# Fitting a helical minibinder to a DUF433 domain-containing protein

The site on this DUF433 domain-containing protein posed a problem of mixed chemistry. Its helices presented leucine, valine, alanine and cysteine close to serine and acidic residues, while the adjoining loops exposed backbone groups. A binder had to cover the nonpolar surface without stranding polar atoms away from both water and a hydrogen-bonding partner.

Target sequence: MPDLSRITLDPDICHGKPCIRHLRWPVEVILDLVSAGMGWDEILADHPELERDDILACLHYACLPAGVW

Starting design, an 85-residue minibinder: MSRVDEAIMRLGALAIEAAESGDPEYHIAMYAIMAARGYLFGEPLSLSERIRRVEEAESRVEDERMREEIRRLAEALREERRRAQ

In silico complex, binder last:
Amino acid sequence: MPDLSRITLDPDICHGKPCIRHLRWPVEVILDLVSAGMGWDEILADHPELERDDILACLHYACLPAGVW
Amino acid sequence: MSRVDEAIMRLGALAIEAAESGDPEYHIAMYAIMAARGYLFGEPLSLSERIRRVEEAESRVEDERMREEIRRLAEALREERRRAQ
Repeated sequence: MPDLSRITLDPDICHGKPCIRHLRWPVEVILDLVSAGMGWDEILADHPELERDDILACLHYACLPAGVW
Repeated sequence: MSRVDEAIMRLGALAIEAAESGDPEYHIAMYAIMAARGYLFGEPLSLSERIRRVEEAESRVEDERMREEIRRLAEALREERRRAQ
């Protein structure tokens, strides 16, 4: 089950863009990496502050109806 | 909910299933979803460019279920373009 509580909309963190938890990591950056073909294991190895469930939450967020975006 | 939204949700369900099962084609599905939303590599995409990129993704995917849903997404976007004329 997706944990969308991992996605934060704080105006002081990423200018109000969706970000992973309280990290300065925009959801759109993760989605760009995935869209470019980078696998989950690669992303996690390169960025140890990220968790598998963070990436899953980003994927689910991308699939929400347009009104959420 | 729009036809584009419905197509994104349907394709998204397959993309997540593929990602969890280790099927690399989920990358293509996510590319198509992000292109359709106009959120791809930080570039705003015109409706025609979104369609072009979704059609590109349709040609790249081998899984029949996923290809069908990408095709439906492209059709929804083309319908949106026709209505805007």

All structures and binding outcomes here were computed, with no affinity measurements behind them. Each trial was built on and compared with the baseline, the best design up to that point.

## The helical face and its flanking loops

Trial 1 combined two binder mutations, valine in place of Gly12 on helix 1 and serine in place of Met34 on helix 2. The glycine had only grazed target Cys63, while the methionine had rested against target Leu31 and Trp69. The pair was predicted to impair binding and was dropped.

Val12 reached target Ala62 and Cys63, but binder Ile8 lost its contact with that cysteine, and Ser34 merely brushed target Leu31 and Ser35. Crowding at one position or lost nonpolar surface at the other could have been responsible; this trial could not separate them.

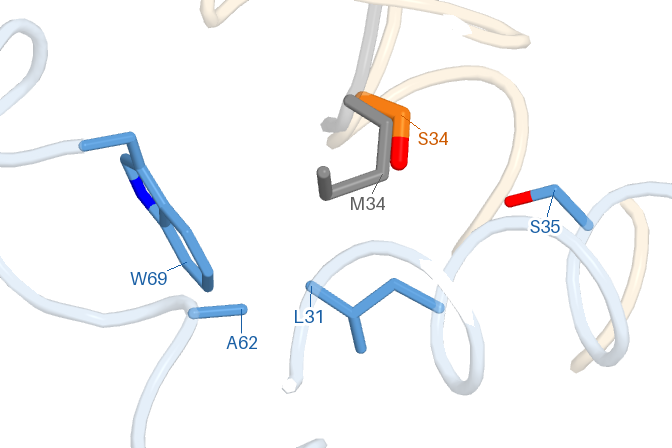
Serine (orange) in place of binder Met34 (gray), with target Leu31, Ser35, Ala62 and Trp69 in blue. The close-ups each come from a single predicted structure, whose polar contacts are dashed; the discussion ignores those that don't recur across predictions.

Trial 2 put lysine in place of Arg37 on binder helix 2. The arginine had hydrogen-bonded to the backbone of target Ala62 and Leu64 and lain against target Trp69. Computed binding was essentially unchanged, so arginine stayed. Lysine preserved the backbone bonds and leaned on Ala62, although neither it nor binder Met34 now met Trp69. Another long hydrogen-bond donor could apparently do similar work.

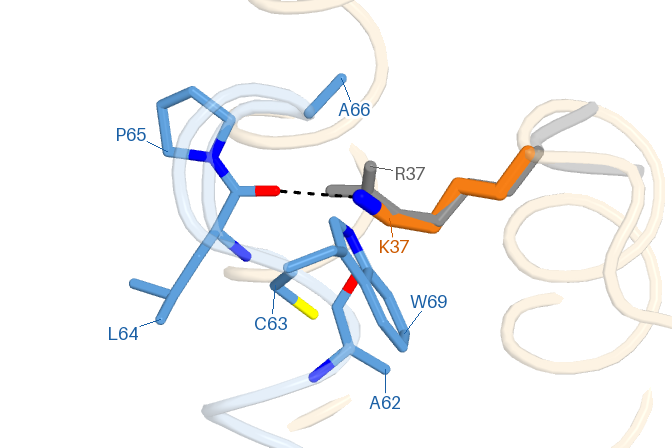
Lysine in place of binder Arg37, beside target Ala62 through Ala66 and Trp69.

In trial 3, the binder carried tyrosine in place of Phe41, a loop residue that had covered target Asp32, Ser35 and Ala36 and bonded to Asp32 through its own backbone. The variant ranked about the same and was not kept. Tyrosine retained everything except the Ser35 contact, suggesting that its extra hydroxyl offered little here.

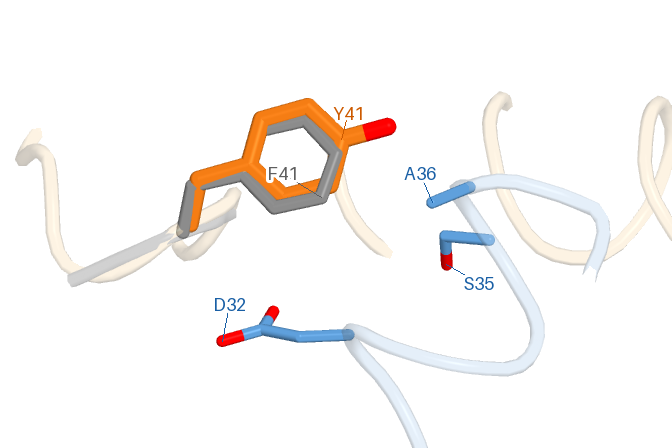
Tyrosine in place of binder Phe41, with target Asp32, Ser35 and Ala36.

Trial 4 introduced glutamate in place of Met1, which had touched target Pro65 from the binder's amino terminus. The prediction came out level, leaving the baseline as it was. Glutamate found no stable partner on the target, so the terminal methionine's contact had probably contributed little.

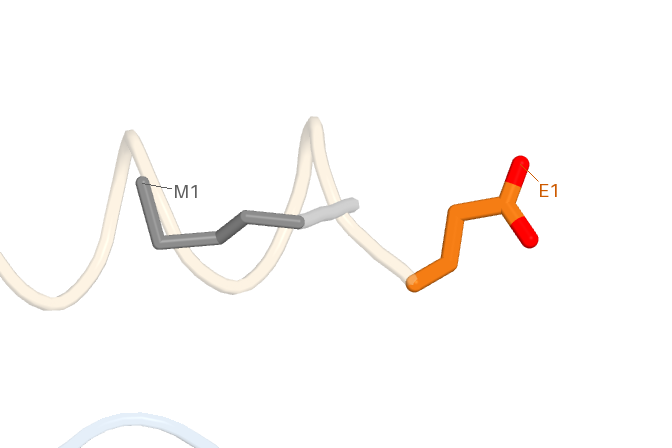
Glutamate in place of binder Met1, with the old binder overlaid on the new pose and no target residue near enough to draw.

## Helix 1 and the middle of helix 2

Trial 5 tested isoleucine in place of Gly12, the binder residue that had skimmed target Cys63. Computed binding went down, and the mutation was discarded. Isoleucine contacted target Leu59 and Cys63, binder Ile16 reached target Leu56, and binder Tyr26 bonded to the backbone of target Met38. However, binder Met1 left target Pro65, and binder Met34 left target Trp69. A branched side chain may have acted as a wedge where glycine had let the helix sit close.

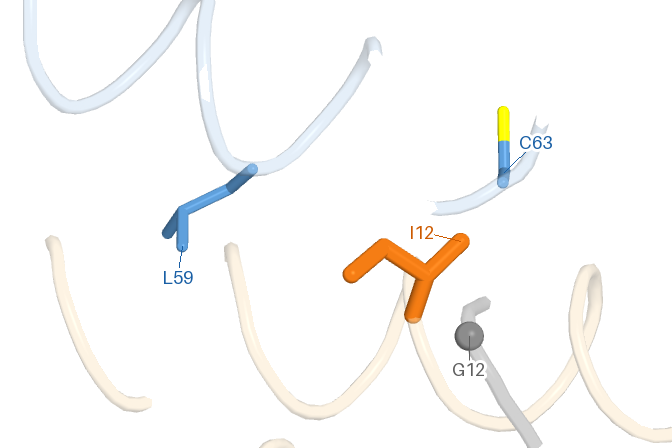
Isoleucine in place of binder Gly12, near target Leu59 and Cys63.

Asparagine in place of Asp5 followed in trial 6. This aspartate on binder helix 1 had contacted target Pro65 and Ala66 and hydrogen-bonded to the Ala66 backbone. Predicted binding held steady, and aspartate remained. The similarly sized but neutral asparagine kept only the Pro65 contact, which implied that neither the charge nor that hydrogen bond was essential.

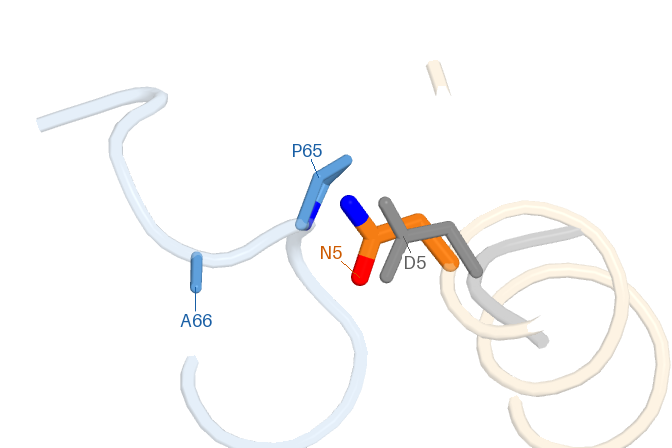
Asparagine in place of binder Asp5, next to target Pro65 and Ala66.

Trial 7 put aspartate in place of Met30, which had extended from binder helix 2 onto target Val34 and Leu59. The design came out behind in the prediction and was set aside. Aspartate still touched Val34 and formed hydrogen bonds with the side chain and backbone of target Ser35, but it no longer reached Leu59. Those bonds probably could not repay the loss of nonpolar packing and the cost of drawing a charge out of water.

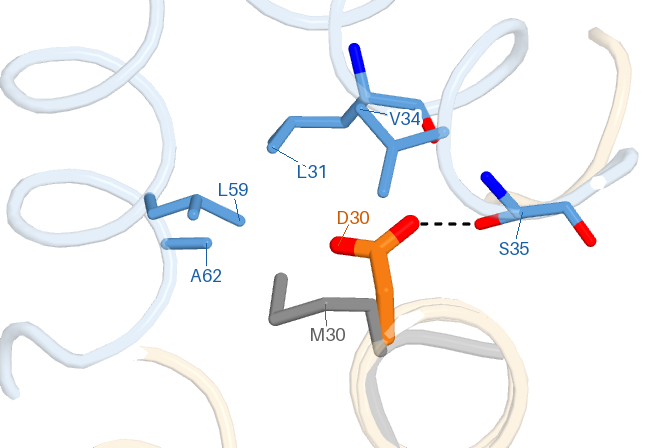
Aspartate in place of binder Met30, among target Leu31, Val34, Ser35, Leu59 and Ala62.

In trial 8, alanine in place of Gly12 added a methyl group where the binder had made only glancing contact with target Cys63. This was predicted to diminish binding, so glycine stayed. Alanine settled against Cys63 while binder Ile8 lost its hold there, as had happened with valine. Since alanine and isoleucine had each ranked worse on their own, the likeliest reading was that this position had little room for any side chain.

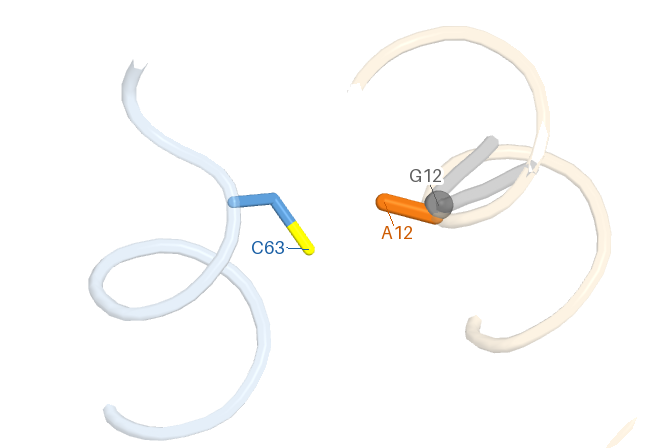
Alanine in place of binder Gly12, facing target Cys63.

## Helix 2 near target Ala62 and Trp69

Trial 9 used tryptophan in place of Arg37, the binder's link to target Trp69 and to the backbone of target Ala62 and Leu64. It ranked level with the baseline and was not adopted. The new tryptophan kept the Ala62 bond, lacked the one to Leu64, and lay against target Ala66 and Trp69; binder Glu20 also met target Leu56. Added packing may have offset the missing bond. Arginine, lysine and tryptophan all shared the ability to donate a hydrogen bond.

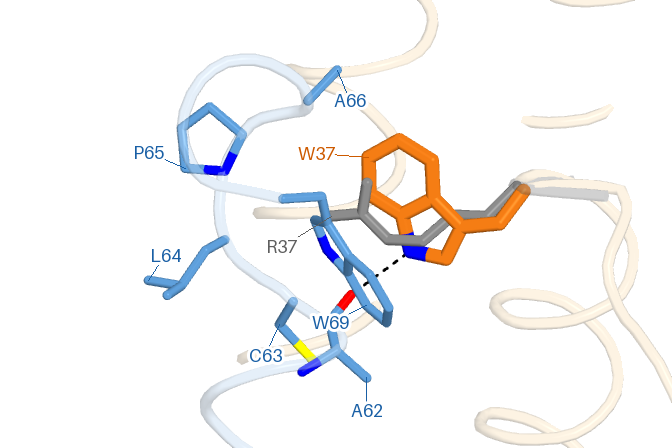
Tryptophan in place of binder Arg37, with target Ala62 through Ala66 and Trp69.

Trial 10 examined glutamine in place of Met34, whose side chain had run from the binder to target Leu31 and Trp69. Computed binding scarcely moved, and methionine was retained. Glutamine held on to Leu31 and exchanged the Trp69 contact for hydrogen bonds to target Asp32 and Ser35. The backbone of binder Met30 and Tyr31 also bonded to that serine. At this border between polar and nonpolar surface, the two kinds of interaction seemed to trade about evenly.

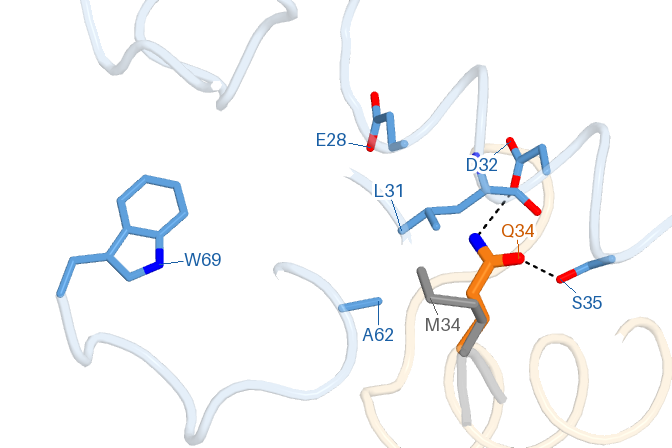
Glutamine in place of binder Met34, with target Glu28, Leu31, Asp32, Ser35, Ala62 and Trp69.

For trial 11, the mutation was lysine in place of Ile33, a residue on binder helix 2 that had lightly touched target Ala62 and Cys63. The variant ranked worse and went no further. Lysine bonded to the Ala62 backbone and pressed on Cys63, but binder Arg37 lost its bond to target Leu64, and binder Ile8 and Met1 lost their contacts. The long, charged side chain may have competed with Arg37 for the same stretch of backbone.

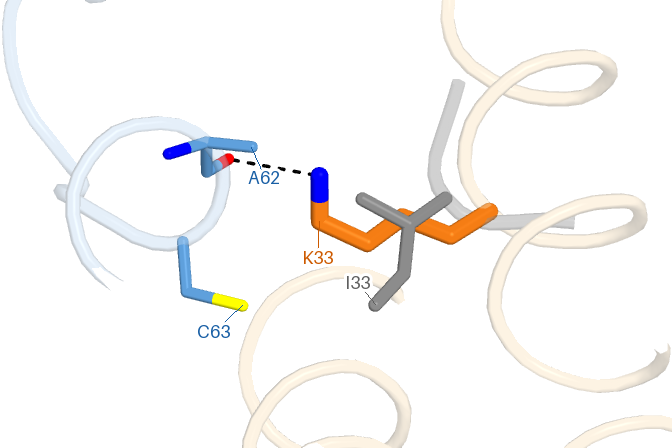
Lysine in place of binder Ile33, beside target Ala62 and Cys63.

## The edge from target Gly37 to Trp40

Trial 12 paired glutamine in place of His27 on binder helix 2 with arginine in place of Pro44 in a binder loop. The histidine had bonded to the backbone of target Val34 and touched target Gly37 and Met38; the proline had made no lasting contact. Together the mutations were predicted to improve binding, and both entered the baseline.

Gln27 lay against Val34 and Gly37 and hydrogen-bonded to the backbone of Gly37 and Met38, while binder Tyr26 gained target Leu59. Arg44 had no consistent target partner. A flexible amide matching an exposed loop backbone was a plausible explanation, but neither mutation was tested alone, so the credit belonged to the pair.

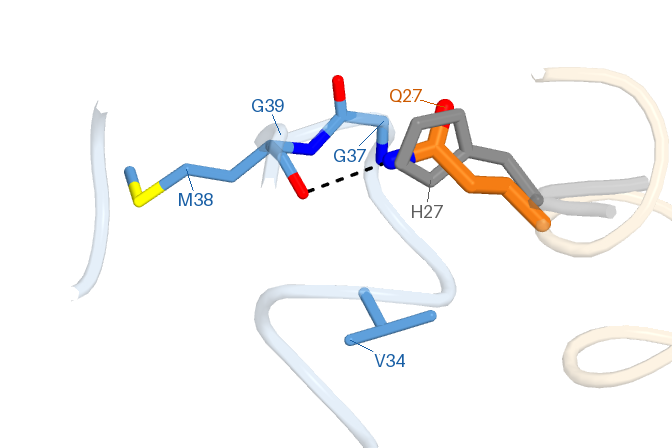
Glutamine in place of binder His27, with target Val34, Gly37, Met38 and Gly39.

Trial 13 put leucine in place of Ala19, which had touched target Trp40 from binder helix 1. Computed binding went up, and leucine was carried forward. It spanned target Trp40, Leu56 and Leu59, and binder Tyr26 gained a bond to the Trp40 backbone. In exchange, binder Ile16 and Tyr26 gave up Leu59, and binder Gln27 lost its bond to target Gly37. Leucine probably filled nonpolar space that alanine had been too short to reach.

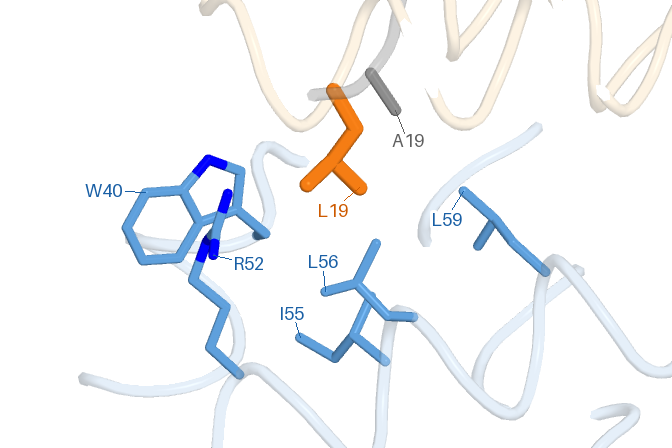
Leucine in place of binder Ala19, among target Trp40, Arg52, Ile55, Leu56 and Leu59.

## Helix 2 opposite target Val34 and Ser35

Trial 14 introduced phenylalanine in place of Met30, the binder side chain that had bridged target Val34 and Leu59. The mutation was predicted to boost binding and joined the baseline. The ring kept both contacts and added target Leu31, Ala62 and Cys63. Binder Gln27 gained hydrogen bonding to the backbone of target Gly37 and Met38, while binder Tyr26 lost its bond to target Trp40. A broad, rigid ring appeared to cover this hydrophobic patch more fully than methionine, consistent with the earlier setback from short, charged aspartate.

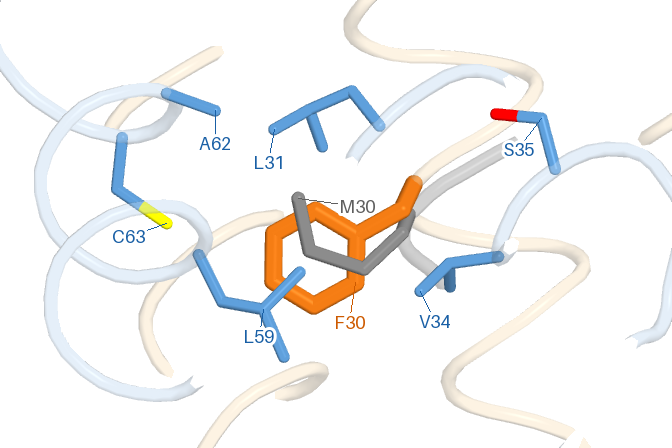
Phenylalanine in place of binder Met30, with target Leu31, Val34, Ser35, Leu59, Ala62 and Cys63.

In trial 15, the binder had threonine in place of Tyr31, whose ring had rested on target Ser35. This design came out far behind in the prediction, and tyrosine stayed. Threonine made only faint contact with the serine, a change too small to explain so large a drop. Its lower tendency to form helices may have contributed.

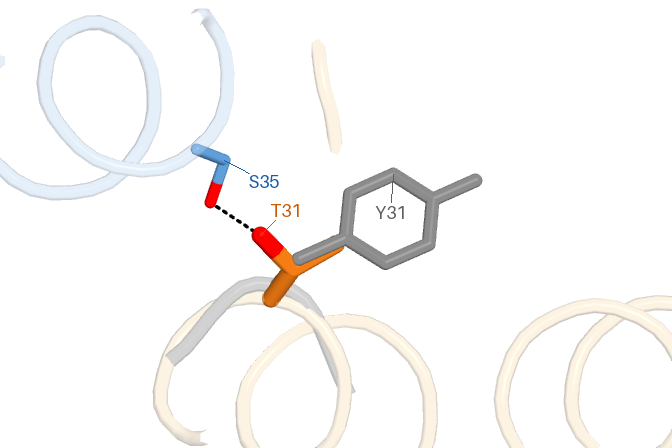
Threonine in place of binder Tyr31, opposite target Ser35.

Trial 16 tested valine in place of Phe30, the binder ring that had covered target Leu31, Val34, Leu59, Ala62 and Cys63. Computed binding went down sharply, so the baseline stood. Valine retained Leu31, Val34 and Leu59 but fell short of Ala62 and Cys63. Among several shifts elsewhere, binder Gln27 lost hydrogen bonds to target Gly37 and Met38. Nonpolar character was apparently insufficient without the reach to span the patch.

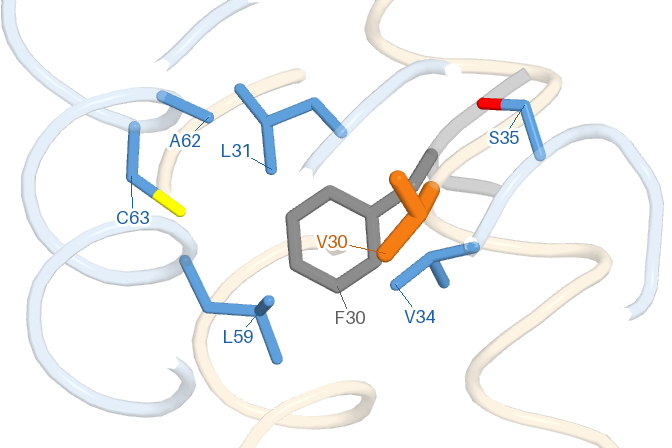
Valine in place of binder Phe30, with target Leu31, Val34, Ser35, Leu59, Ala62 and Cys63.

Trial 17 put isoleucine in place of Phe30, removing the same binder ring from the same target patch. It ranked far worse, and phenylalanine was retained. Isoleucine touched only target Val34 and Leu59, although binder Tyr26 also picked up Leu59. Like valine, isoleucine branches close to the backbone, and it probably could not project far enough to stand in for the ring.

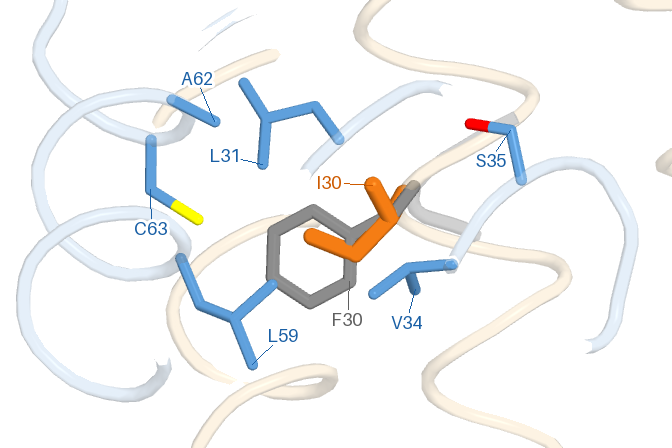
Isoleucine in place of binder Phe30, with target Leu31, Val34, Ser35, Leu59, Ala62 and Cys63.

## The interface as a whole

The best design was the one from trial 14, with leucine in place of Ala19, glutamine in place of His27, phenylalanine in place of Met30 and arginine in place of Pro44. It ranked far better than the starting design, and its interface was predicted with confidence.

Final sequence: MSRVDEAIMRLGALAIEALESGDPEYQIAFYAIMAARGYLFGERLSLSERIRRVEEAESRVEDERMREEIRRLAEALREERRRAQ

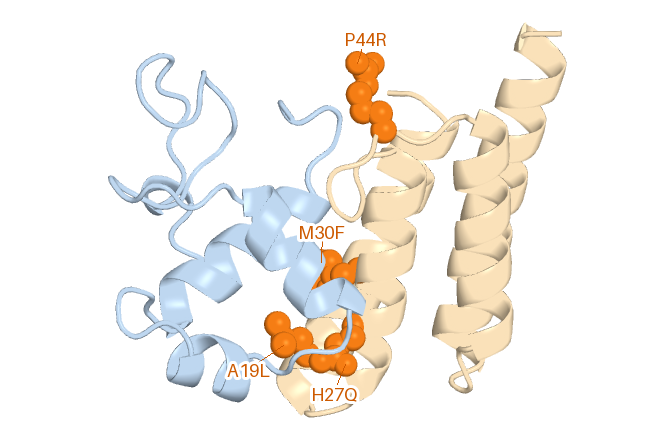
The final complex, with the target in pale blue, the binder in pale orange and the side chains that differ from the start as orange spheres.

The predictions favored a broad aromatic side chain at binder position 30, spanning target Leu31, Val34, Leu59, Ala62 and Cys63. They also favored keeping binder Tyr31 against target Ser35, and leucine over alanine at binder position 19, where target Leu59 was the contact that persisted in the final model. Binder Gln27, bonded to the backbone of target Gly37 and Met38, was favored in combination with Arg44.

Elsewhere on the binder there was latitude. Position 37 accepted each large hydrogen-bond donor tried against the target Ala62 backbone, position 34 took methionine or glutamine, and position 41 took phenylalanine or tyrosine. The mutations at positions 1 and 5 made little computed difference.

The predictions disfavored adding a side chain at binder Gly12, lysine at position 33, threonine at position 31, and an acidic or smaller branched residue at position 30. New hydrogen bonds alone did not ensure a better rank. The gains in computed binding that could be traced to single mutations both came from extending nonpolar side chains over the surface around target Leu59.